# Fitting a nanobody to a Listeria DUF7674 protein

How do you grip a surface where greasy side chains lie among glutamates? Covering aromatic rings and leucines frees water, but covering a carboxylate costs energy unless it finds a polar partner. That is the problem posed by this largely helical site on a DUF7674 family protein from Listeria. Every structure and binding effect here is computed, and none is measured.

Our target: MELHYETINLTVDEIFPEINKYTKSSEQKKLSAELGDSPYFYFPALWMLLNLTLTEKDFNNTLRDRIFTFMEEMAISEDKRVVELVTVEMLEPIFGLDFETYQEVTKKFLLSHVKRFIKSKKSFLKSQIIYYDLINQLF

Our starting nanobody: QVQLQESGGGLVQAGGSLRLSCKASGIIFFIQYMTWYRQAPGKERELVALIFRGGIPKTVDSVKGRFTISRDNVQNTVYLEMNNLKPEDTAVYYCNAFLSNENRNYWGQGTQVTVSS

A model of the two together, with the target as the first chain:
């Protein structure tokens, strides 16, 4: 699939109609109306949907797999703005998952290009994972 | 769970400059964007500027060219550089962070900016 930054929101709406109940809080609607729309307003909702597929038992394995497939398609895009968008809004937050979920994701669900990206960034983000784990142990 | 601490407010003469800071602490990986709002006495709180996690800034038209939002990912701090300040910029400035995993906003306590003529 050929993905372009200017149309990525329309593609997400078409591929993931499930996102509609998570998009555009009243505050986000105000923000986009005042500042102009951006894919960066949309992708927090897609991340939240993915997080639900990972943390709620038996929520929706098919949806989970579709989201990881779409992340792979974004990661291989020739449009570098699409690659940056998925990196920032979908891939970096993976390092914020609790350790068991992080291990499951990296072992079972990442496709080849996203998996290579995560492995290449592991040492850079290792201190952030350790810090997050310590905070979780305190709570 | 994120805590926000604003600083850098104060009294300045018209035409002057201030730099506001908002330091985020806690579980910062889920902050998708951070926002500055302001509220003048007797007025509704209004949007000033927003910066996405990736560093893409947005400002409202009324302060465009005078205010710049930026971030330091090492310090987990967002800045609002305010130049050519006018008396109508007088307000309490509030920092806000949106956390995608909670679908929730967190607020700082605010910092006062006063611009005298």
């Amino acid at each position: 699939m050929e993905l372009h930054y200017e149309t990525i929101n329309l593609t997400v709406d078409e591929i993931f109609p499930e996102i509609n109940k998570y998009t555009k809080s009243s505050e986000q609607k105000k923000l986009s109306a005042e500042l102009g729309d951006s894919p960066y307003f949309y992708f927090p909702a897609l991340w939240m949907l993915l997080n639900l597929t990972l943390t709620e038992k038996d929520f929706n394995n098919t949806l989970r797999d579709r989201i990881f497939t779409f992340m792979e398609e974004m990661a291989i895009s020739e449009d570098k703005r699409v690659v940056e968008l998925v990196t920032v809004e979908m891939l970096e937050p993976i390092f914020g998952l609790d350790f068991e979920t992080y291990q499951e994701v990296t072992k079972k669900f990442l496709l080849s290009h996203v998996k290579r990206f995560i492995k290449s960034k592991k040492s850079f983000l290792k201190s952030q994972i350790i810090y997050y784990d310590l905070i979780n142990q305190l709570f | 769970q994120v805590q926000l601490q604003e600083s850098g407010g104060g009294l300045v003469q018209a035409g002057g400059s201030l730099r506001l800071s908002c330091k985020a602490s806690g579980i910062i990986f889920f902050i998708q964007y951070m926002t500055w709002y302001r509220q003048a006495p007797g007025k509704e709180r209004e949007l000033v500027a927003l910066i996405f996690r990736g560093g893409i800034p947005k400002t409202v038209d009324s302060v465009k060219g005078r205010f710049t939002i930026s971030r330091d990912n090492v310090q987990n701090t967002v800045y609002l550089e305010m130049n050519n300040l006018k008396p109508e910029d007088t307000a309490v400035y509030y920092c806000n962070a949106f956390l995608s995993n909670e679908n929730r906003n967190y607020w700082g306590q605010g910092t006062q900016v006063t611009v005298s003529s």

Numbering runs sequentially along each chain, without antibody conventions. At the start, the binder's CDR1 loop reaches from target L31 to G96, CDR2 covers target L35, Y40 and F41, and CDR3 meets target P44 and M48. Each candidate mutates the binder and is compared with the working design, the best so far.

## L to F at position 50, F to L at 52, K to R at 58

With these CDR2 mutations, predicted binding suffers badly. In the starting binder, L50 rests on target L35 and F41, F52 on target S38, Y40 and F41, and K58 on target L35. The candidate has no reliable pose, so we can only suspect that swapping ring and branched chain spoils the fit.

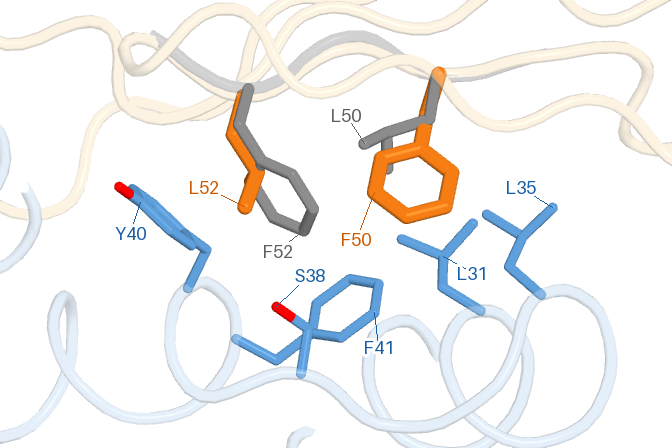
F to L at 52 and L to F at 50, overlaid on the earlier pose near target L35, Y40 and F41, with old side chains gray, new ones orange and target residues blue. Each close-up shows one of several predicted models, with close polar atoms joined by dashes; the text goes by what most predictions agree on, which may be fewer bonds.

## Y to L at position 33, R to L at 53, N to Y at 101

This combination is expected to weaken binding severely. Binder Y33 normally lies against target L31 and F41, R53 forms a salt bridge with target E92, and N101 grazes target N51. Leucine cannot pair with a glutamate, which may matter, but no trustworthy pose emerges.

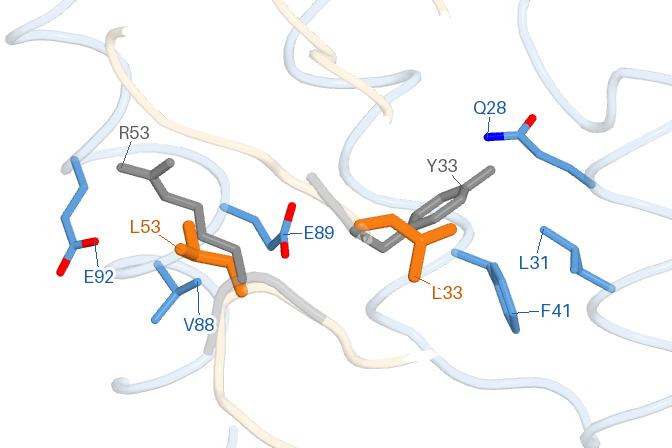
R to L at 53 and Y to L at 33, overlaid on the earlier pose near target L31, F41 and E92.

## T to Y at position 35, I to Y at 56

Following these mutations, modelled binding drops sharply. Binder T35 has no steady target contact, while I56 leans on target Y40. The added rings may be too bulky, though the pose is too uncertain to tell.

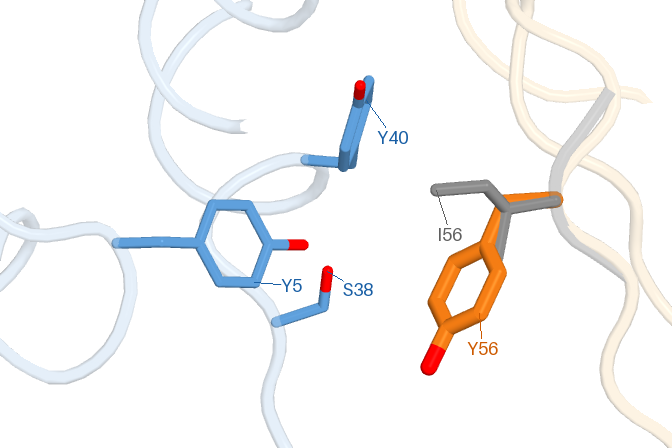
I to Y at 56, overlaid on the earlier pose near target S38 and Y40.

## T to V at position 35, F to Y at 52, K to H at 58

This candidate is predicted to engage the target far less strongly than the working design. It adds a hydroxyl to the ring facing target Y40 and F41, and shortens the side chain on target L35. Again we have no dependable pose.

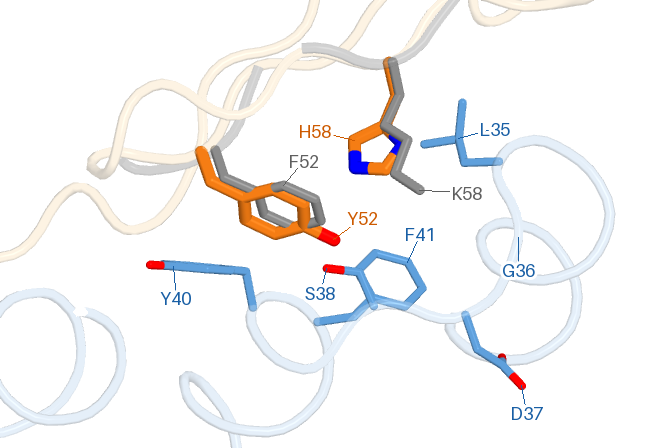
F to Y at 52 and K to H at 58, with target L35, S38, Y40 and F41.

## G to S at position 26, F to Y at 52

Against the target, this pair performs much worse in prediction, with no settled pose. Binder G26 only brushes target Y131, so suspicion falls on the hydroxyl at 52, although losing glycine could also strain CDR1.

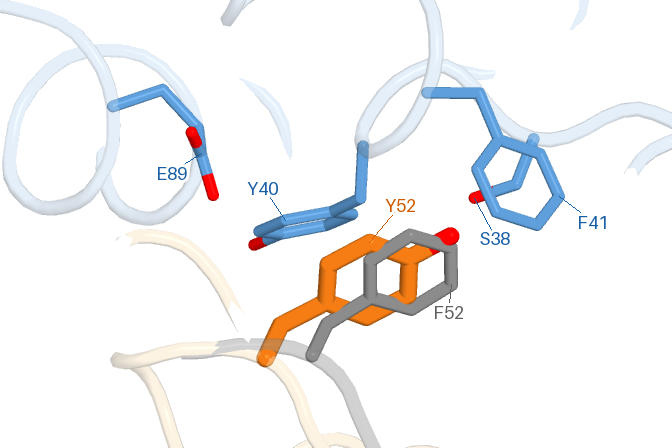
F to Y at 52, with target S38, Y40 and F41.

## F to W at position 52, G to N at 54, N to Y at 101

Of the two, the working design is by far the better predicted binder. Binder G54 skims target E84 and V88, and all three mutations add bulk. Crowding is plausible, but the candidate cannot be placed with confidence, and we still hold the starting sequence.

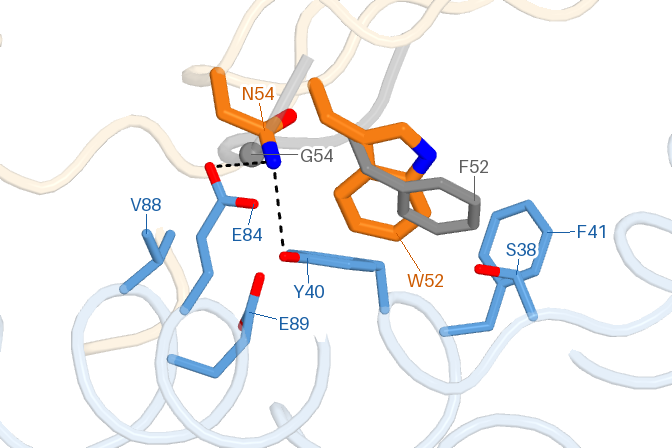
F to W at 52 and G to N at 54, with target Y40, F41, E84 and V88.

## F to W at position 30, N to W at 103

With these tryptophans, predicted binding improves. Binder W30 keeps target W47 and G96 and adds P93, which binder F29 now touches too. Where N103 met only target M48, W103 also spreads over Y22, P44 and A45. Broad rings plausibly suit these nonpolar patches, and we carry both forward.

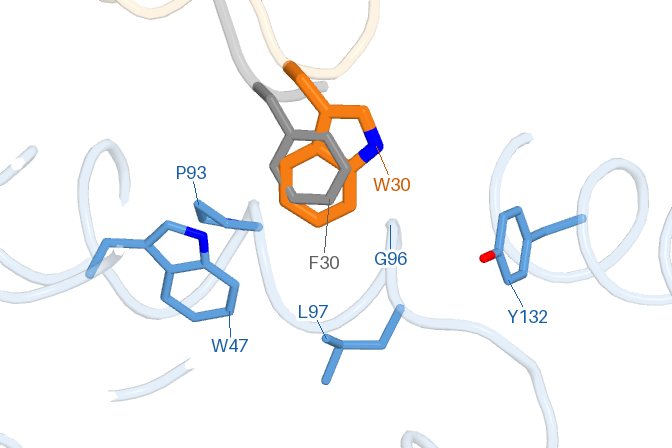
F to W at 30, with target W47, P93 and G96.

## F to I at position 29, F to W at 52

These mutations are expected to weaken binding greatly. Binder I29 keeps target G96 and reaches Q128, but gives up E92, P93 and F95. W52 holds target Y40 and F41 while losing S38, so a larger ring need not cover more.

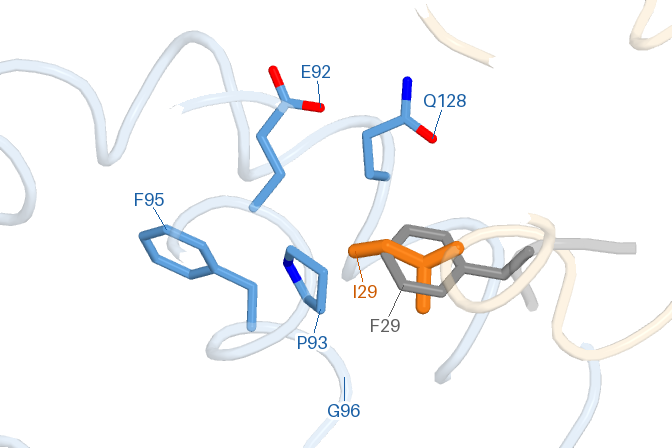
F to I at 29, with target E92, P93, F95, G96 and Q128.

## F to Y at position 29, W to F at 30, Q to W at 32

Following these CDR1 mutations, modelled binding is enhanced. The pose shifts: binder Y29 retreats to a glancing touch on target G96, and F30 moves to target E92 and P93. Where Q32 met only target P44, W32 adds W47 and P93 and hydrogen-bonds to the backbone of E89. Binder S100 gains a bond to the target's P44 backbone.

Tryptophan offers both a greasy face and a donor, which may explain the gain, although nothing isolates it. This becomes the working design.

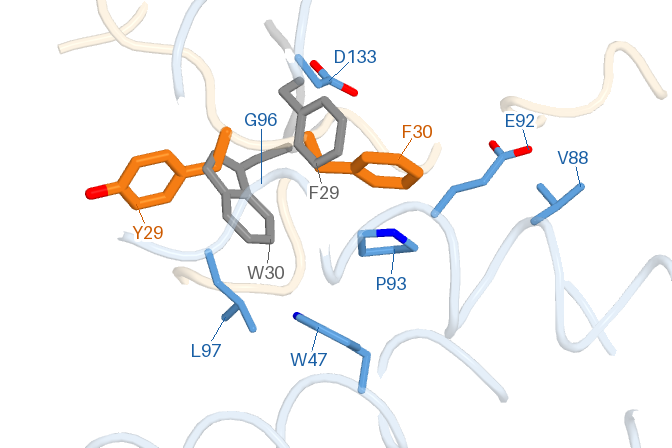
F to Y at 29 and W to F at 30, with target W47, E92, P93 and G96.

## F to Y at position 52, T to R at 59, N to S at 101

This candidate is predicted to engage the target much less strongly. Binder Y52 loses target S38, and S101 lacks the backbone hydrogen bond that N101 now makes to target N51. Position 59 stays marginal. Elsewhere, binder L50 leaves target L31, and N105 loses its bond to target E27.

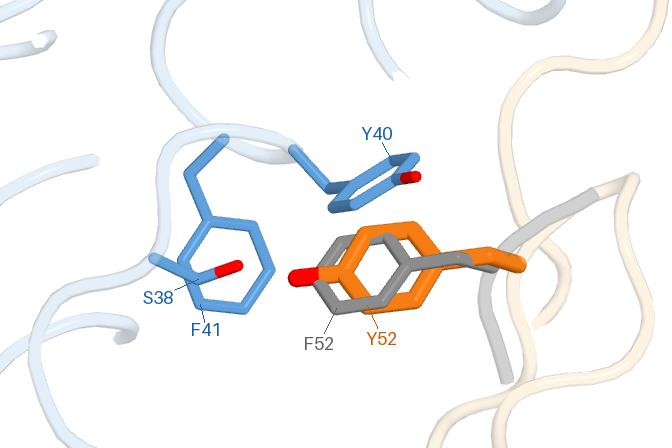
F to Y at 52, with target S38, Y40 and F41.

## Y to F at position 33, S to N at 100, W to F at 103

This trio performs far worse than the working design in prediction. Without its hydroxyl, binder F33 cannot bond to target Q28 as Y33 does. In a shifted pose, N100 loses hold of target P44, and the smaller F103 no longer reaches target Y22. Any of these losses could contribute.

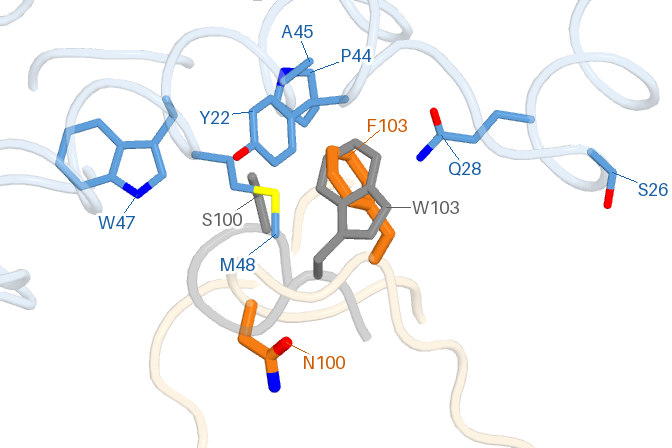
W to F at 103 and S to N at 100, with target Y22, P44 and M48.

## Y to W at position 29, W to D at 32, F to Y at 98

Of the two, the working design is predicted to bind far better. The pose moves, with binder W29 gaining target E92 and F95, and Y98 trading target P44 for a bond to Q28. But D32 surrenders tryptophan's packing and sits near target E89, where like charges probably repel.

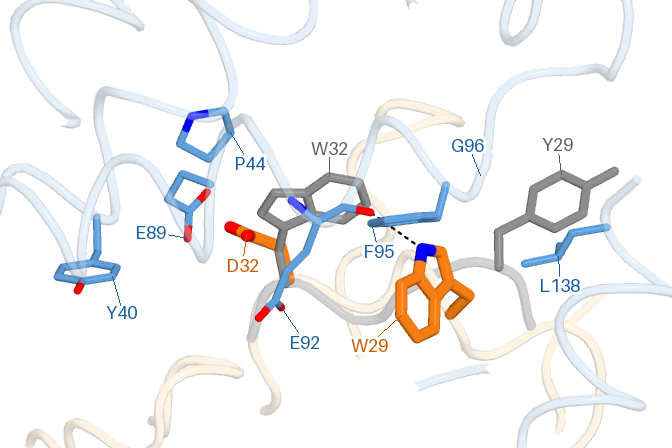
Y to W at 29 and W to D at 32, with the old binder overlaid on the new pose near target P44, E89 and F95.

## Y to L at position 29, L to K at 50

Here, predicted binding suffers heavily. Binder L29 settles on target G96, and K50 keeps leucine's neighbors, target L31, L35 and F41. That puts a charge in greasy surroundings, which is probably costly. The pose shifts, and binder Y33 and L47 both leave target L31.

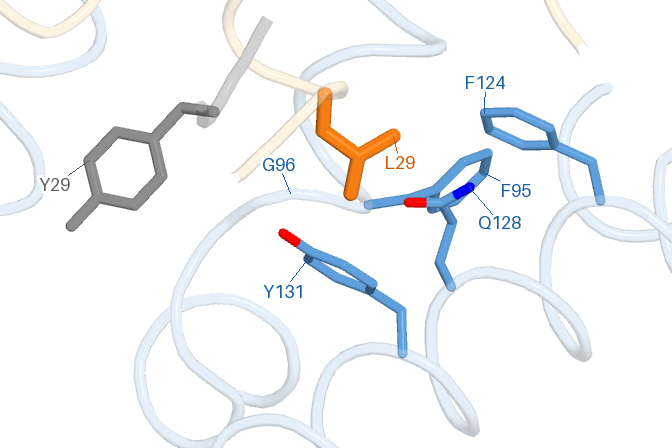
Y to L at 29, with target F95 and G96.

## F to L at position 30, T to H at 59, S to A at 100

These mutations are expected to improve binding. Binder L30 trades target E92 and P93 for G96, A100 stays on target P44 without serine's hydrogen bond, and position 59 still just grazes target L35. As the pose shifts, binder Y29 gains target F95 and R53 gains P93. Better overall seating may outweigh the lost bond, and we keep all three.

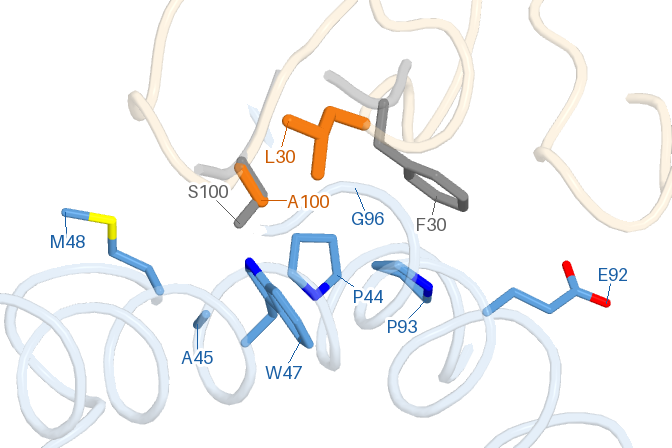
F to L at 30 and S to A at 100, with target P44, E92, P93 and G96.

## L to K at position 30, Y to A at 33, N to R at 101

Following these mutations, computed binding falls steeply. Alanine removes the ring serving target Q28 and L31, while positive charges replace the residues facing target G96 and N51. With no credible pose, we cannot separate these effects.

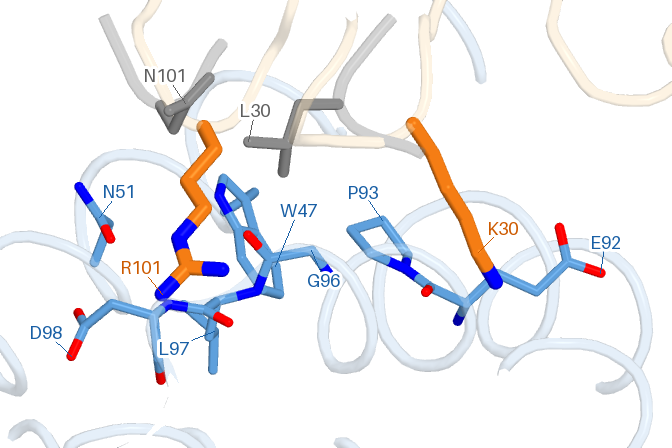
N to R at 101 and L to K at 30, overlaid on the earlier pose near target N51 and G96.

## H to T at position 59, A to S at 100, W to F at 103

This candidate is predicted to engage the target far more weakly. The reversions at 59 and 100 leave their contacts unchanged, but binder F103 retains only target Y22 and M48, losing Q28, P44 and A45. Binder W32 also loses its backbone bond to target E89. Phenylalanine again seems too small at 103.

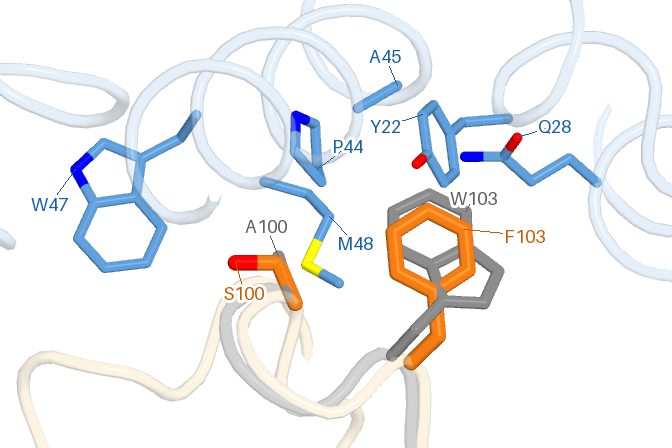
W to F at 103 and A to S at 100, with target Y22, Q28, P44, A45 and M48.

## F to T at position 98, A to Y at 100, N to F at 101

In prediction, this trio performs much worse than the working design. Binder Y100 packs against target W47 and P93 and bonds to E89 and the V88 backbone. Yet W32 loses those same packing partners, suggesting that the rings compete. T98 also abandons target P44, and F101 touches target N51 without the hydrogen bond.

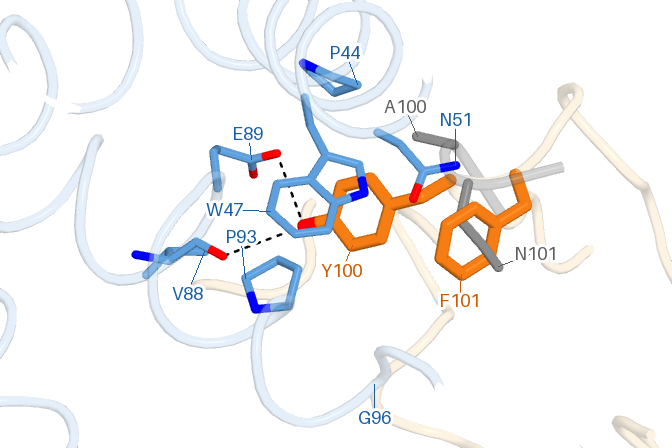
A to Y at 100 and N to F at 101, with target W47, N51, E89 and P93.

## F to I at position 52, I to K at 56, H to N at 59

Of the two, the working design is the better predicted binder. Binder K56 keeps target Y40 and adds a salt bridge to E84, while position 59 remains peripheral. But I52 loses target S38 and F41, and binder Y33 its bond to target Q28. The new charge pair apparently cannot make up for this.

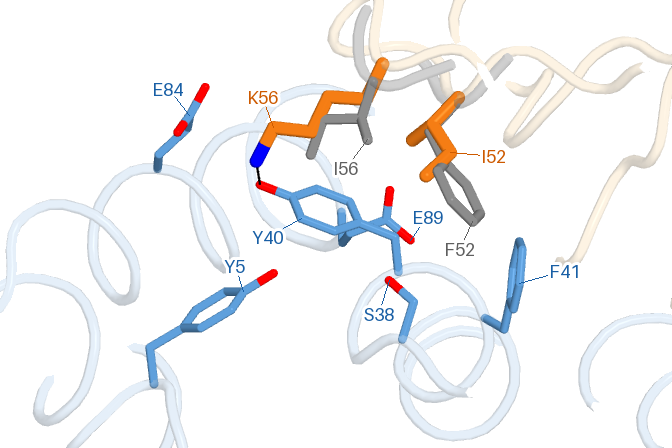
F to I at 52 and I to K at 56, with target S38, Y40, F41 and E84.

## What this target wants

The best design carries Y29, L30, W32, H59, A100 and W103 as its mutations. It has a confidently modelled interface and is predicted to bind far better than the start.

Its sequence: QVQLQESGGGLVQAGGSLRLSCKASGIIYLIWYMTWYRQAPGKERELVALIFRGGIPKHVDSVKGRFTISRDNVQNTVYLEMNNLKPEDTAVYYCNAFLANEWRNYWGQGTQVTVSS

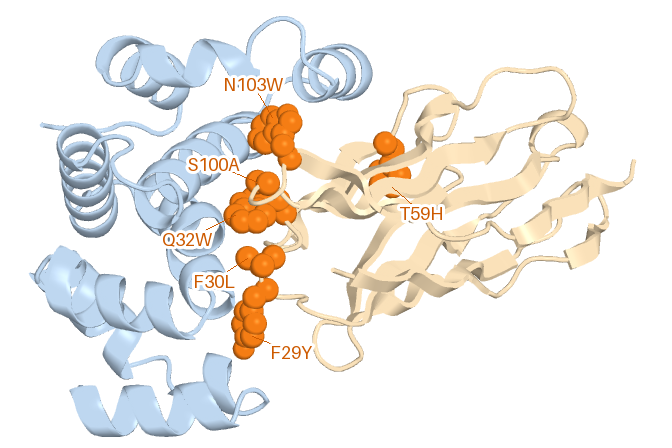
The final complex, with the target pale blue, the binder pale orange and side chains that differ from the start as orange spheres.

Because mutations come in groups, our preferences are inferences. The predictions favor tryptophan at binder position 32, over target P44, W47 and P93, and at 103, across target Y22, A45 and M48. Nearby, they favor a small residue at 100, with F98 also on target P44. Binder Y29 and L30 cover target F95 and G96, though several nonpolar residues serve at 30.

Around target L31, L35, Y40 and F41, they favor keeping the binder's nonpolar L47, L50, F52 and I56. Every candidate that replaces F52 fares worse. Polar groups belong where they have partners: binder Y33 with target Q28, R53 with target E92, and the N101 backbone with target N51.

The predictions argue against an acid beside target E89, a charge at binder position 50, a smaller ring at 103, and any new contact bought at the cost of the packing that carries the interface.